Researcher: The target is 3-demethylubiquinone-9 3-methyltransferase from Pseudosulfitobacter pseudonitzschiae.

Target sequence: MIRNKAAVFLWFDTEAEAAANFYAETFPDSHVDKVIRIREGVSDAPAGTAQLVEMTLLGLPYVLLNAGPDVQPNNAYSLQVYTEDQAETDRLWAAITGNGGEEIMCGWCKDRWGYRWQITPLILMDALSHPDPAASARAQAAMMQMRKIEISDIEAALRGATPT

Starting minibinder: SLEGIFLGIAEQLNKPVPDFARLRELLRQLFGRFPDDEEKGFFALHGVVLSVMGRRDNYSREVLAAIFRTLRDAYREYLRIVRQ

Structure prediction before any mutation:
């Protein structure tokens, strides 16, 4: 059998297991596979503390490592999650920003651990590359005024209407 | 206006071969809307990147590479300015 050739590796200060559980509860096709725990007497951390977590996140293999605070996430890596409607967009946005995360803009947010997410309705992708350049430009300008993406405002921008 | 700048960019990106000097100037104008806010400049650029990705099949590989080189060069100049 061929195993997966790669995994995404995420560093955390101390909360890799909490993050893994949050991701597993929040995103589809996501679950914790294995938690490797610190044994008694091996480190300064209490026995039973997670050293790393192996998980499936959005159908992809991930490793989440507790490695201390010195390396932080930035905008160079983000996960773009395509959503089908406003309800799914709202649910994911609220879950991420309401669990110690932060809104940014243009459908970007940070989770509690600083990892960036783009919560991107599929209509936004179509709007930004719309074959009518005036519609595309209105969609771009509308997106620049948003934090969470509002699909109705993108649709209004495509038609040339004032966003509500 | 910001929308007007995006219109100029979208008109260029709709061409099989953009006018790269014009595209570069439009990107300079776009970044000029965010002279004190590197983060907003990044997200404006990322919106343009998404637009290019949605149109990618309209370009030869050479043209696509030239588009991304134009985006990168304009962004590097912006970063030099905003980080002063």

Modeller: All structures and outcomes here are computed predictions, plausible but not confirmed by measurement.

Researcher: The first trial combines E39K, A44R and S51N. In the binder's third helix, Glu39 grazes the target's Asn75 and Ile104, Ala44 touches its Met144, and Ser51 hydrogen-bonds to its Leu128 backbone. How would this variant fare?

Modeller: Likely far worse than the start, which remains the working design. No reliable bound arrangement emerges. Larger side chains at 44 and 51 may crowd the interface, but the swaps cannot be separated.

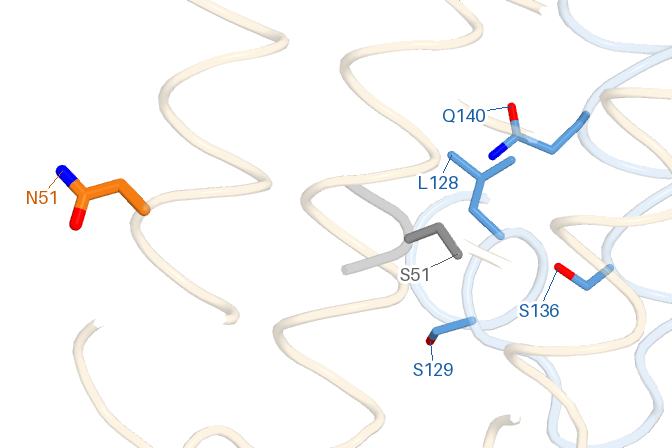
S51N overlaid on the earlier pose near target Leu128, Ser129, Ser136 and Gln140, with the old side chain gray, the new one orange and target residues blue. In every panel, a dashed line is a polar contact in that particular model; the text goes by what most predictions agree on, which may be fewer bonds.

Researcher: Phe6, in the binder's first helix, lies against target Ala137, Gln140, Ala141 and Met144. Does the F6P variant hold on as well?

Modeller: No, it is predicted to hold on less well. Pro6 reaches only Ala137, and binder Leu2 and Glu3 lose contacts too. Proline removes a broad nonpolar surface and probably distorts the helix.

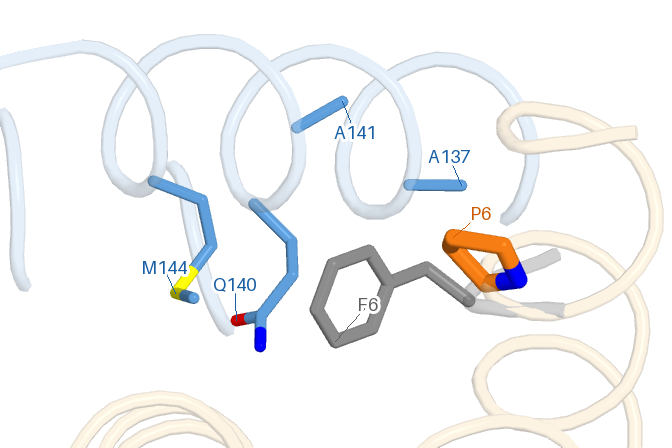
F6P beside target Ala137, Gln140, Ala141 and Met144.

Researcher: Binder Phe43 rests on target Ile104, Met105 and Trp108, while Pro35 and Met53 make no lasting contact. Do P35A, F43P and M53A together make the association less stable?

Modeller: Yes, the computed association is less stable. Pro43 touches Met105 and Cys106 but loses Ile104 and Trp108, and neither alanine engages the target. A mid-helix proline replacing an aromatic ring is the likeliest cause, though it isn't isolated.

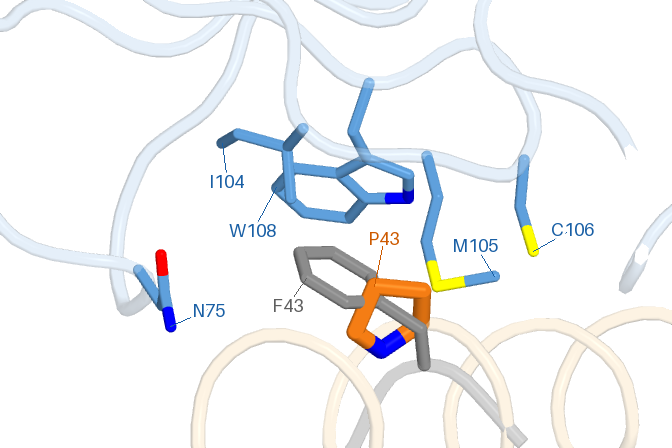
F43P with target Asn75, Ile104, Met105, Cys106 and Trp108.

Researcher: Suppose F43H and L50M were present, changing that same phenylalanine and a leucine that meets target Met125 and Leu128. Would this be a poorer binder?

Modeller: No, a better one is predicted, and it becomes the working design. His43 keeps the ring's partners and adds Cys106, Met50 extends to target Met143, and binder Glu39 settles against Ile104. A smaller, more polar ring and a flexible nonpolar chain may fit more closely; either could supply the gain.

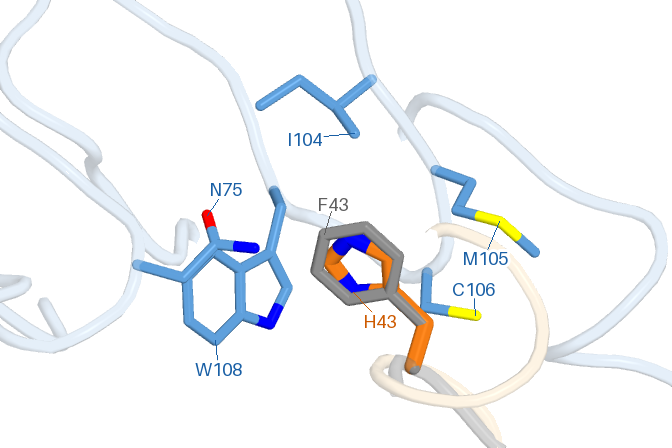
F43H with target Asn75, Ile104, Met105, Cys106 and Trp108.

Researcher: Binder Gly54 skims target Ser129. Arg55 touches it too, and hydrogen-bonds to Ser136 and the backbones of Leu128 and His130. With G54L and R55E, does the hold change?

Modeller: Yes, the predicted hold weakens. Leu54 gains contact with Met125, Leu128 and Ser129, but Glu55 keeps only Ser129, and binder Asn14 loses its bond to the target's Pro131 backbone. Glutamate cannot donate hydrogen bonds to backbone carbonyls as arginine can, which may outweigh the added packing.

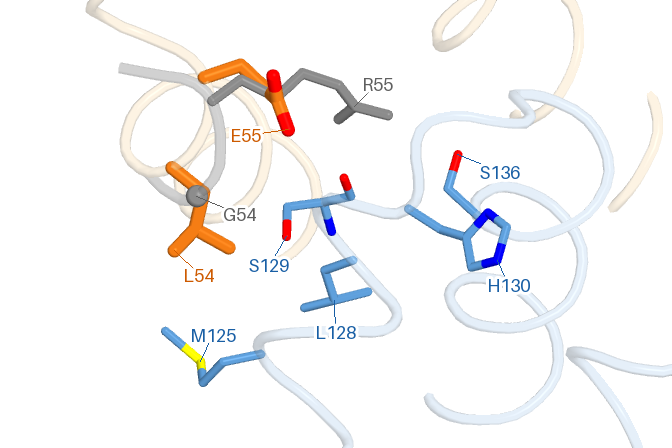
R55E and G54L near target Met125, Leu128, Ser129, His130 and Ser136.

Researcher: H43F restores the original ring against target Ile104, Met105, Cys106 and Trp108, and G54K replaces the glycine by Ser129. Is the pair harmful or helpful?

Modeller: Harmful, the predictions suggest. Phe43 has the same partners as histidine, and Lys54 touches Met125 and Ser129 and forms a salt bridge with target Asp126. Yet binder Glu39 loses Ile104, and Arg55 loses its Ser136 bond. Those losses may matter, but the contacts don't settle which swap is responsible.

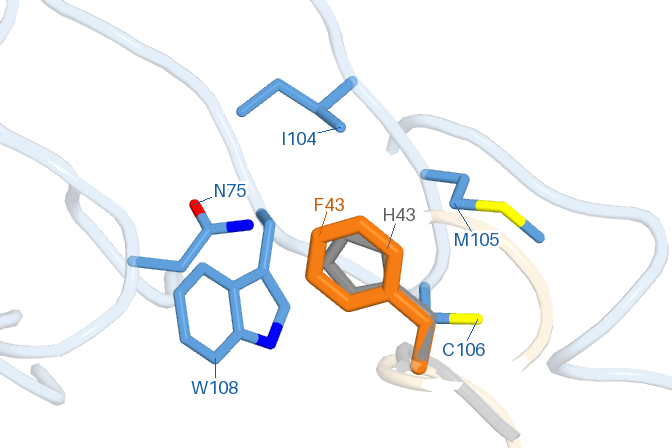
H43F with target Asn75, Ile104, Met105, Cys106 and Trp108.

Researcher: Binder Phe42 sits against target Asn75 and Trp108. Were it changed along with His43 and Gly54, as F42H, H43D and G54F, how would the binder compare?

Modeller: Likely far worse than the working design, with no dependable placement on the target. Aspartate would put a charge against a largely nonpolar patch, and Phe54 may be too bulky, but each explanation is tentative.

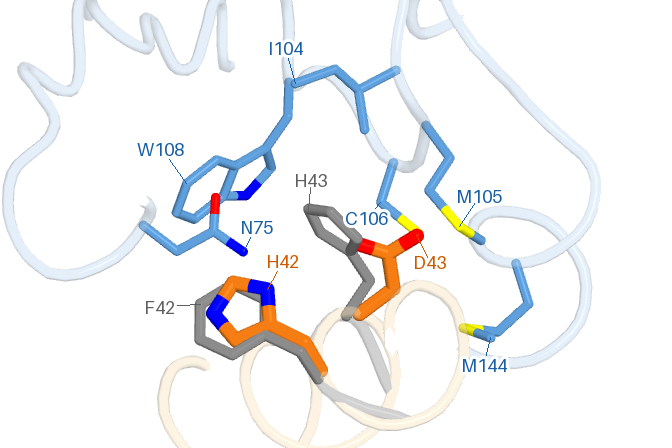
H43D and F42H overlaid on the earlier pose near target Asn75, Ile104, Met105, Cys106 and Trp108.

Researcher: Met53, in the binder's third helix, has no regular partner on the target. Does the M53R variant still hold on as well?

Modeller: Yes, and even better by prediction, so it is the new working design. Arg53 hydrogen-bonds to Gln80 and Tyr82 in the target's sheet. Its long chain and polar tip apparently reach groups that methionine leaves unused.

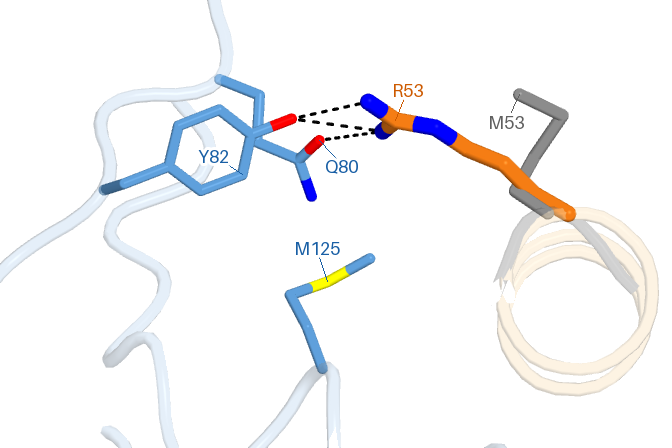
M53R with target Gln80, Tyr82 and Met125.

Researcher: Binder Glu3 touches target Ala137, Arg138 and Ala141, His43 covers the patch around Met105, and Gly47 hydrogen-bonds through its backbone to Gln140. Do E3Q, H43V and G47M destabilize the association?

Modeller: Yes, it is expected to be less stable. Gln3 keeps its partners and Val43 loses Ile104. Met47 touches Leu128, Gln140, Met143 and Met144, but the backbone bond goes. Binder Ala44, Met50 and Arg53 also shed contacts, suggesting that a side chain at 47 displaces the helix.

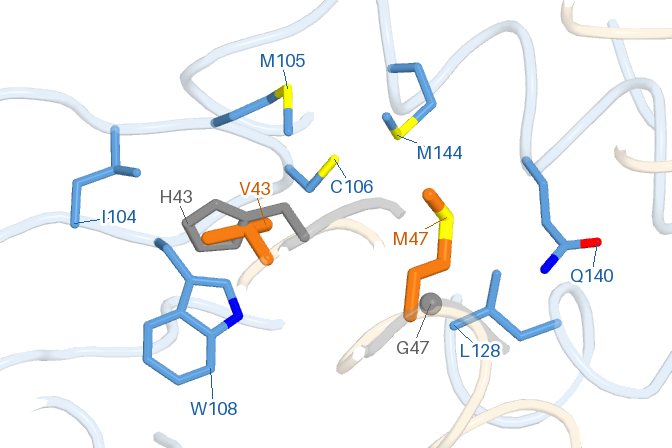
H43V and G47M among target Ile104, Met105, Cys106, Trp108, Leu128, Gln140 and Met144.

Researcher: Suppose A44G and G47Y were present, altering the binder's contacts with target Met144 and Gln140 respectively. Would it become a poorer binder?

Modeller: Yes, a much poorer one in the predictions. Gly44 hardly reaches Met144. Tyr47 bonds to the Cys106 backbone and touches Trp108, Leu128 and Met143, but gives up Gln140, while binder Met50 loses Leu128 and Met143, and Arg53 loses Gln80. The ring probably wedges the surfaces apart, and glycine at 44 may loosen the helix.

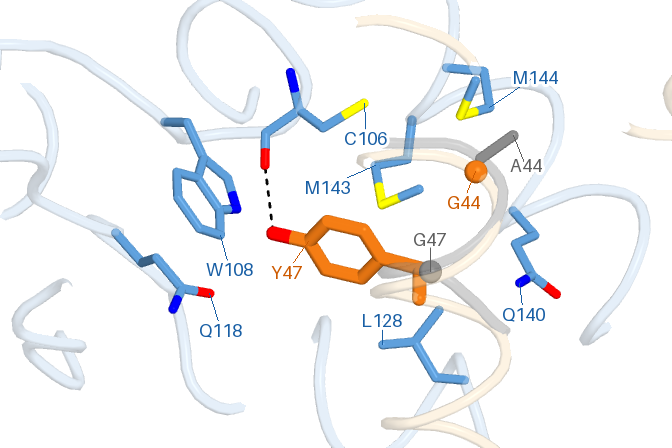
G47Y and A44G among target Cys106, Trp108, Leu128, Gln140, Met143 and Met144.

Researcher: Binder Lys40 touches target Met105, Gly47 bonds to Gln140, and Arg55 bonds to His130 and Ser136. If we bring in K40W, G47T and R55T, does it hold on differently?

Modeller: Yes, it is predicted to lose much of its hold. Trp40 adds Met144, Thr47 touches Gln140 and Met143, and Thr55 retains Ser129. However, the hydrogen bonds from both 47 and 55 vanish, and the extra packing seemingly cannot compensate.

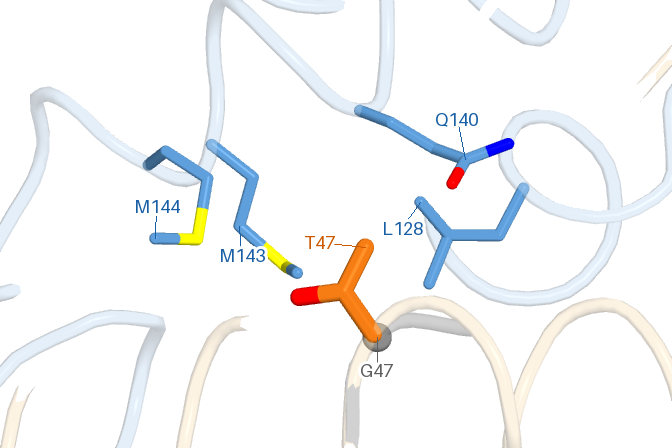
G47T with target Leu128, Gln140, Met143 and Met144.

Researcher: Binder His46 touches target Trp108 and hydrogen-bonds to Gln118. Gly32 and Arg72, in the second and fourth helices, make no sustained contact. Are G32N, H46W and R72K together harmful or helpful?

Modeller: Helpful, as modelled, and all three enter the working design. Trp46 keeps Trp108 and the Gln118 bond while adding Cys106 and Met143, although binder His43 loses Ile104 and Met50 loses Met143. The indole offers more nonpolar surface while still donating a hydrogen bond. Asn32 and Lys72 stay off the target, so Trp46 is the plausible contributor, but it isn't tested alone.

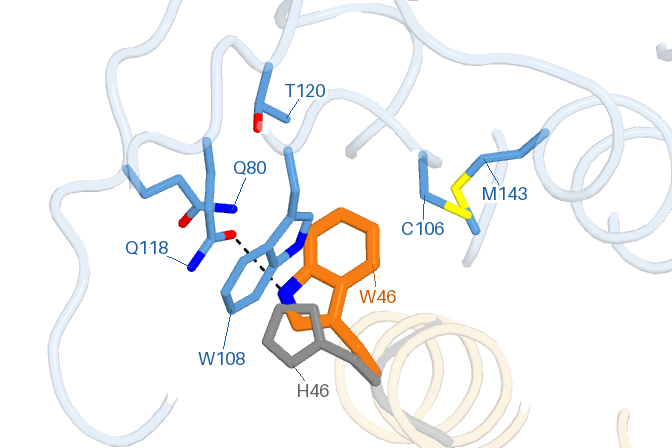
H46W among target Gln80, Cys106, Trp108, Gln118, Thr120 and Met143.

Researcher: Were the binder to carry E3Q, beside target Ala137, Arg138 and Ala141, and S51Y, at the serine bonded to the Leu128 backbone, how would it fare?

Modeller: Likely far worse. Gln3 loses Ala141, and Tyr51 touches Ser129 and Ser136 without the serine's bond. The bonds from binder Asn14 to Pro131 and Gly47 to Gln140 also disappear. Position 51 may be too cramped for a larger residue, consistent with the S51N trial, though neither swap stands alone.

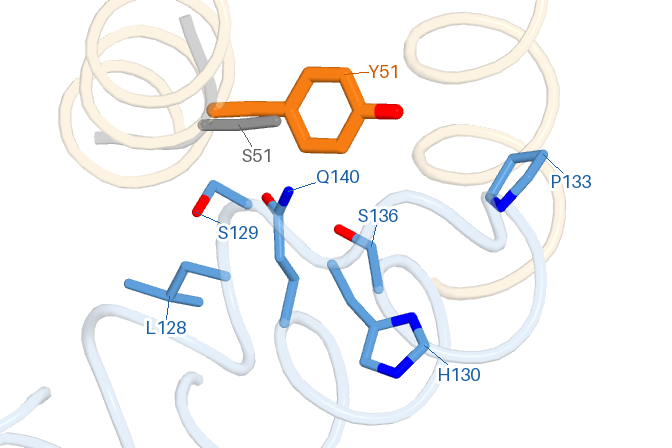
S51Y near target Leu128, Ser129, His130, Ser136 and Gln140.

Researcher: Binder Phe6 spans target Ala137, Gln140, Ala141 and Met144, Phe42 meets Asn75 and Trp108, and Arg53 bonds to Gln80 and Tyr82. With F6L, F42Q and R53W, does it hold on as well?

Modeller: No, far less well by prediction. Leu6 misses Met144, Gln42 hydrogen-bonds to Asn75 but leaves Trp108, and Trp53 finds no stable partner. The Gln140 bond also shifts from binder Gly47 to Ala44. Losing aromatic packing and the arginine's bonds probably adds up.

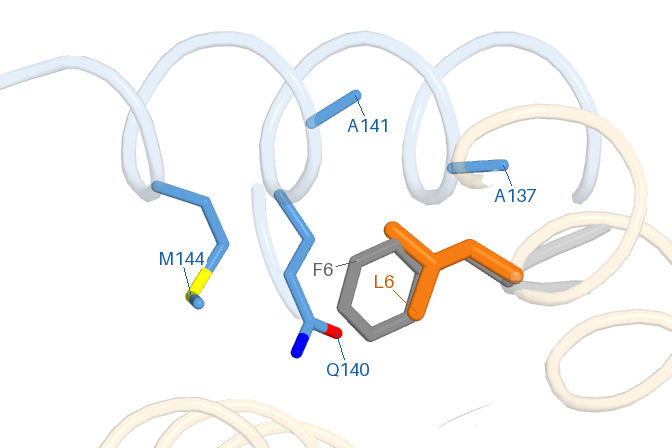
F6L beside target Ala137, Gln140, Ala141 and Met144.

Researcher: Does G47R alone, at the glycine whose backbone bonds to target Gln140, make the association less stable?

Modeller: Yes, much less stable in the computation, which yields no trustworthy bound structure. Together with the methionine, tyrosine and threonine variants, this suggests the helix lies too close to the target here to accommodate such side chains.

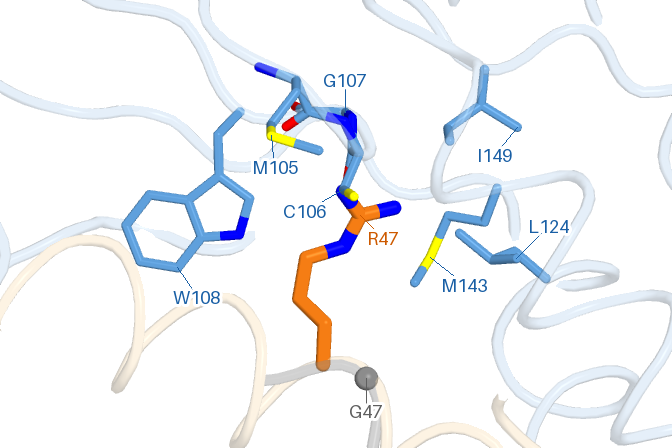
G47R overlaid on the earlier pose near target Met105, Cys106, Trp108, Leu124 and Met143.

Researcher: Binder Met50 now touches target Met125 and Leu128. Suppose M50Q were present. Would it be a poorer binder?

Modeller: No, it is predicted to be about as good, and the working design keeps methionine. Gln50 touches the same residues, so a flexible chain of similar length seems sufficient, even with a polar tip.

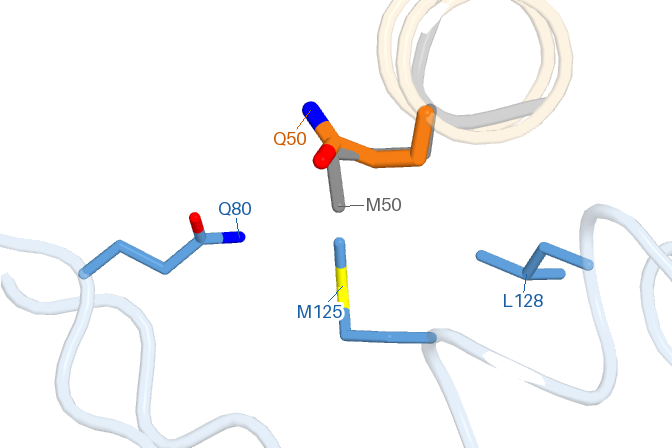
M50Q with target Gln80, Met125 and Leu128.

Researcher: Which design comes out best overall?

Modeller: The one carrying G32N, F43H, H46W, L50M, M53R and R72K. It is predicted to bind far better than the start, with a confidently modelled interface.

Final sequence: SLEGIFLGIAEQLNKPVPDFARLRELLRQLFNRFPDDEEKGFHALWGVVMSVRGRRDNYSREVLAAIFRTLKDAYREYLRIVRQ

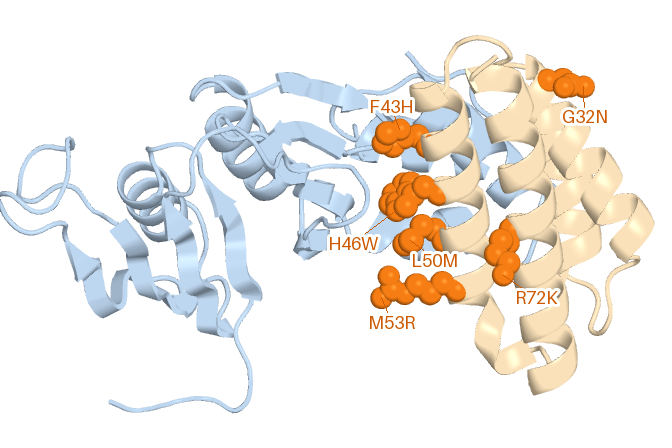
The final complex, with the target pale blue, the binder pale orange and side chains differing from the start as orange spheres.

Researcher: What does this target want from a binder?

Modeller: The predictions favor a closely seated third helix, supported by the first helix's Phe6 against the target surface from Ala137 to Met144. They favor rings around target Trp108: binder Phe42, His43 and Trp46, the last also bonding to Gln118. Binder Arg53 supplies hydrogen bonds to target Gln80 and Tyr82, and Arg55 to the His130 backbone. Position 50 accepts methionine or glutamine.

They also favor keeping the binder's Gly47 and, on evidence from combined swaps, its small Ala44, Ser51 and Gly54. Avoid prolines in the contacting helices, bulk where the surfaces meet closely, and swaps that gain packing at the cost of existing hydrogen bonds.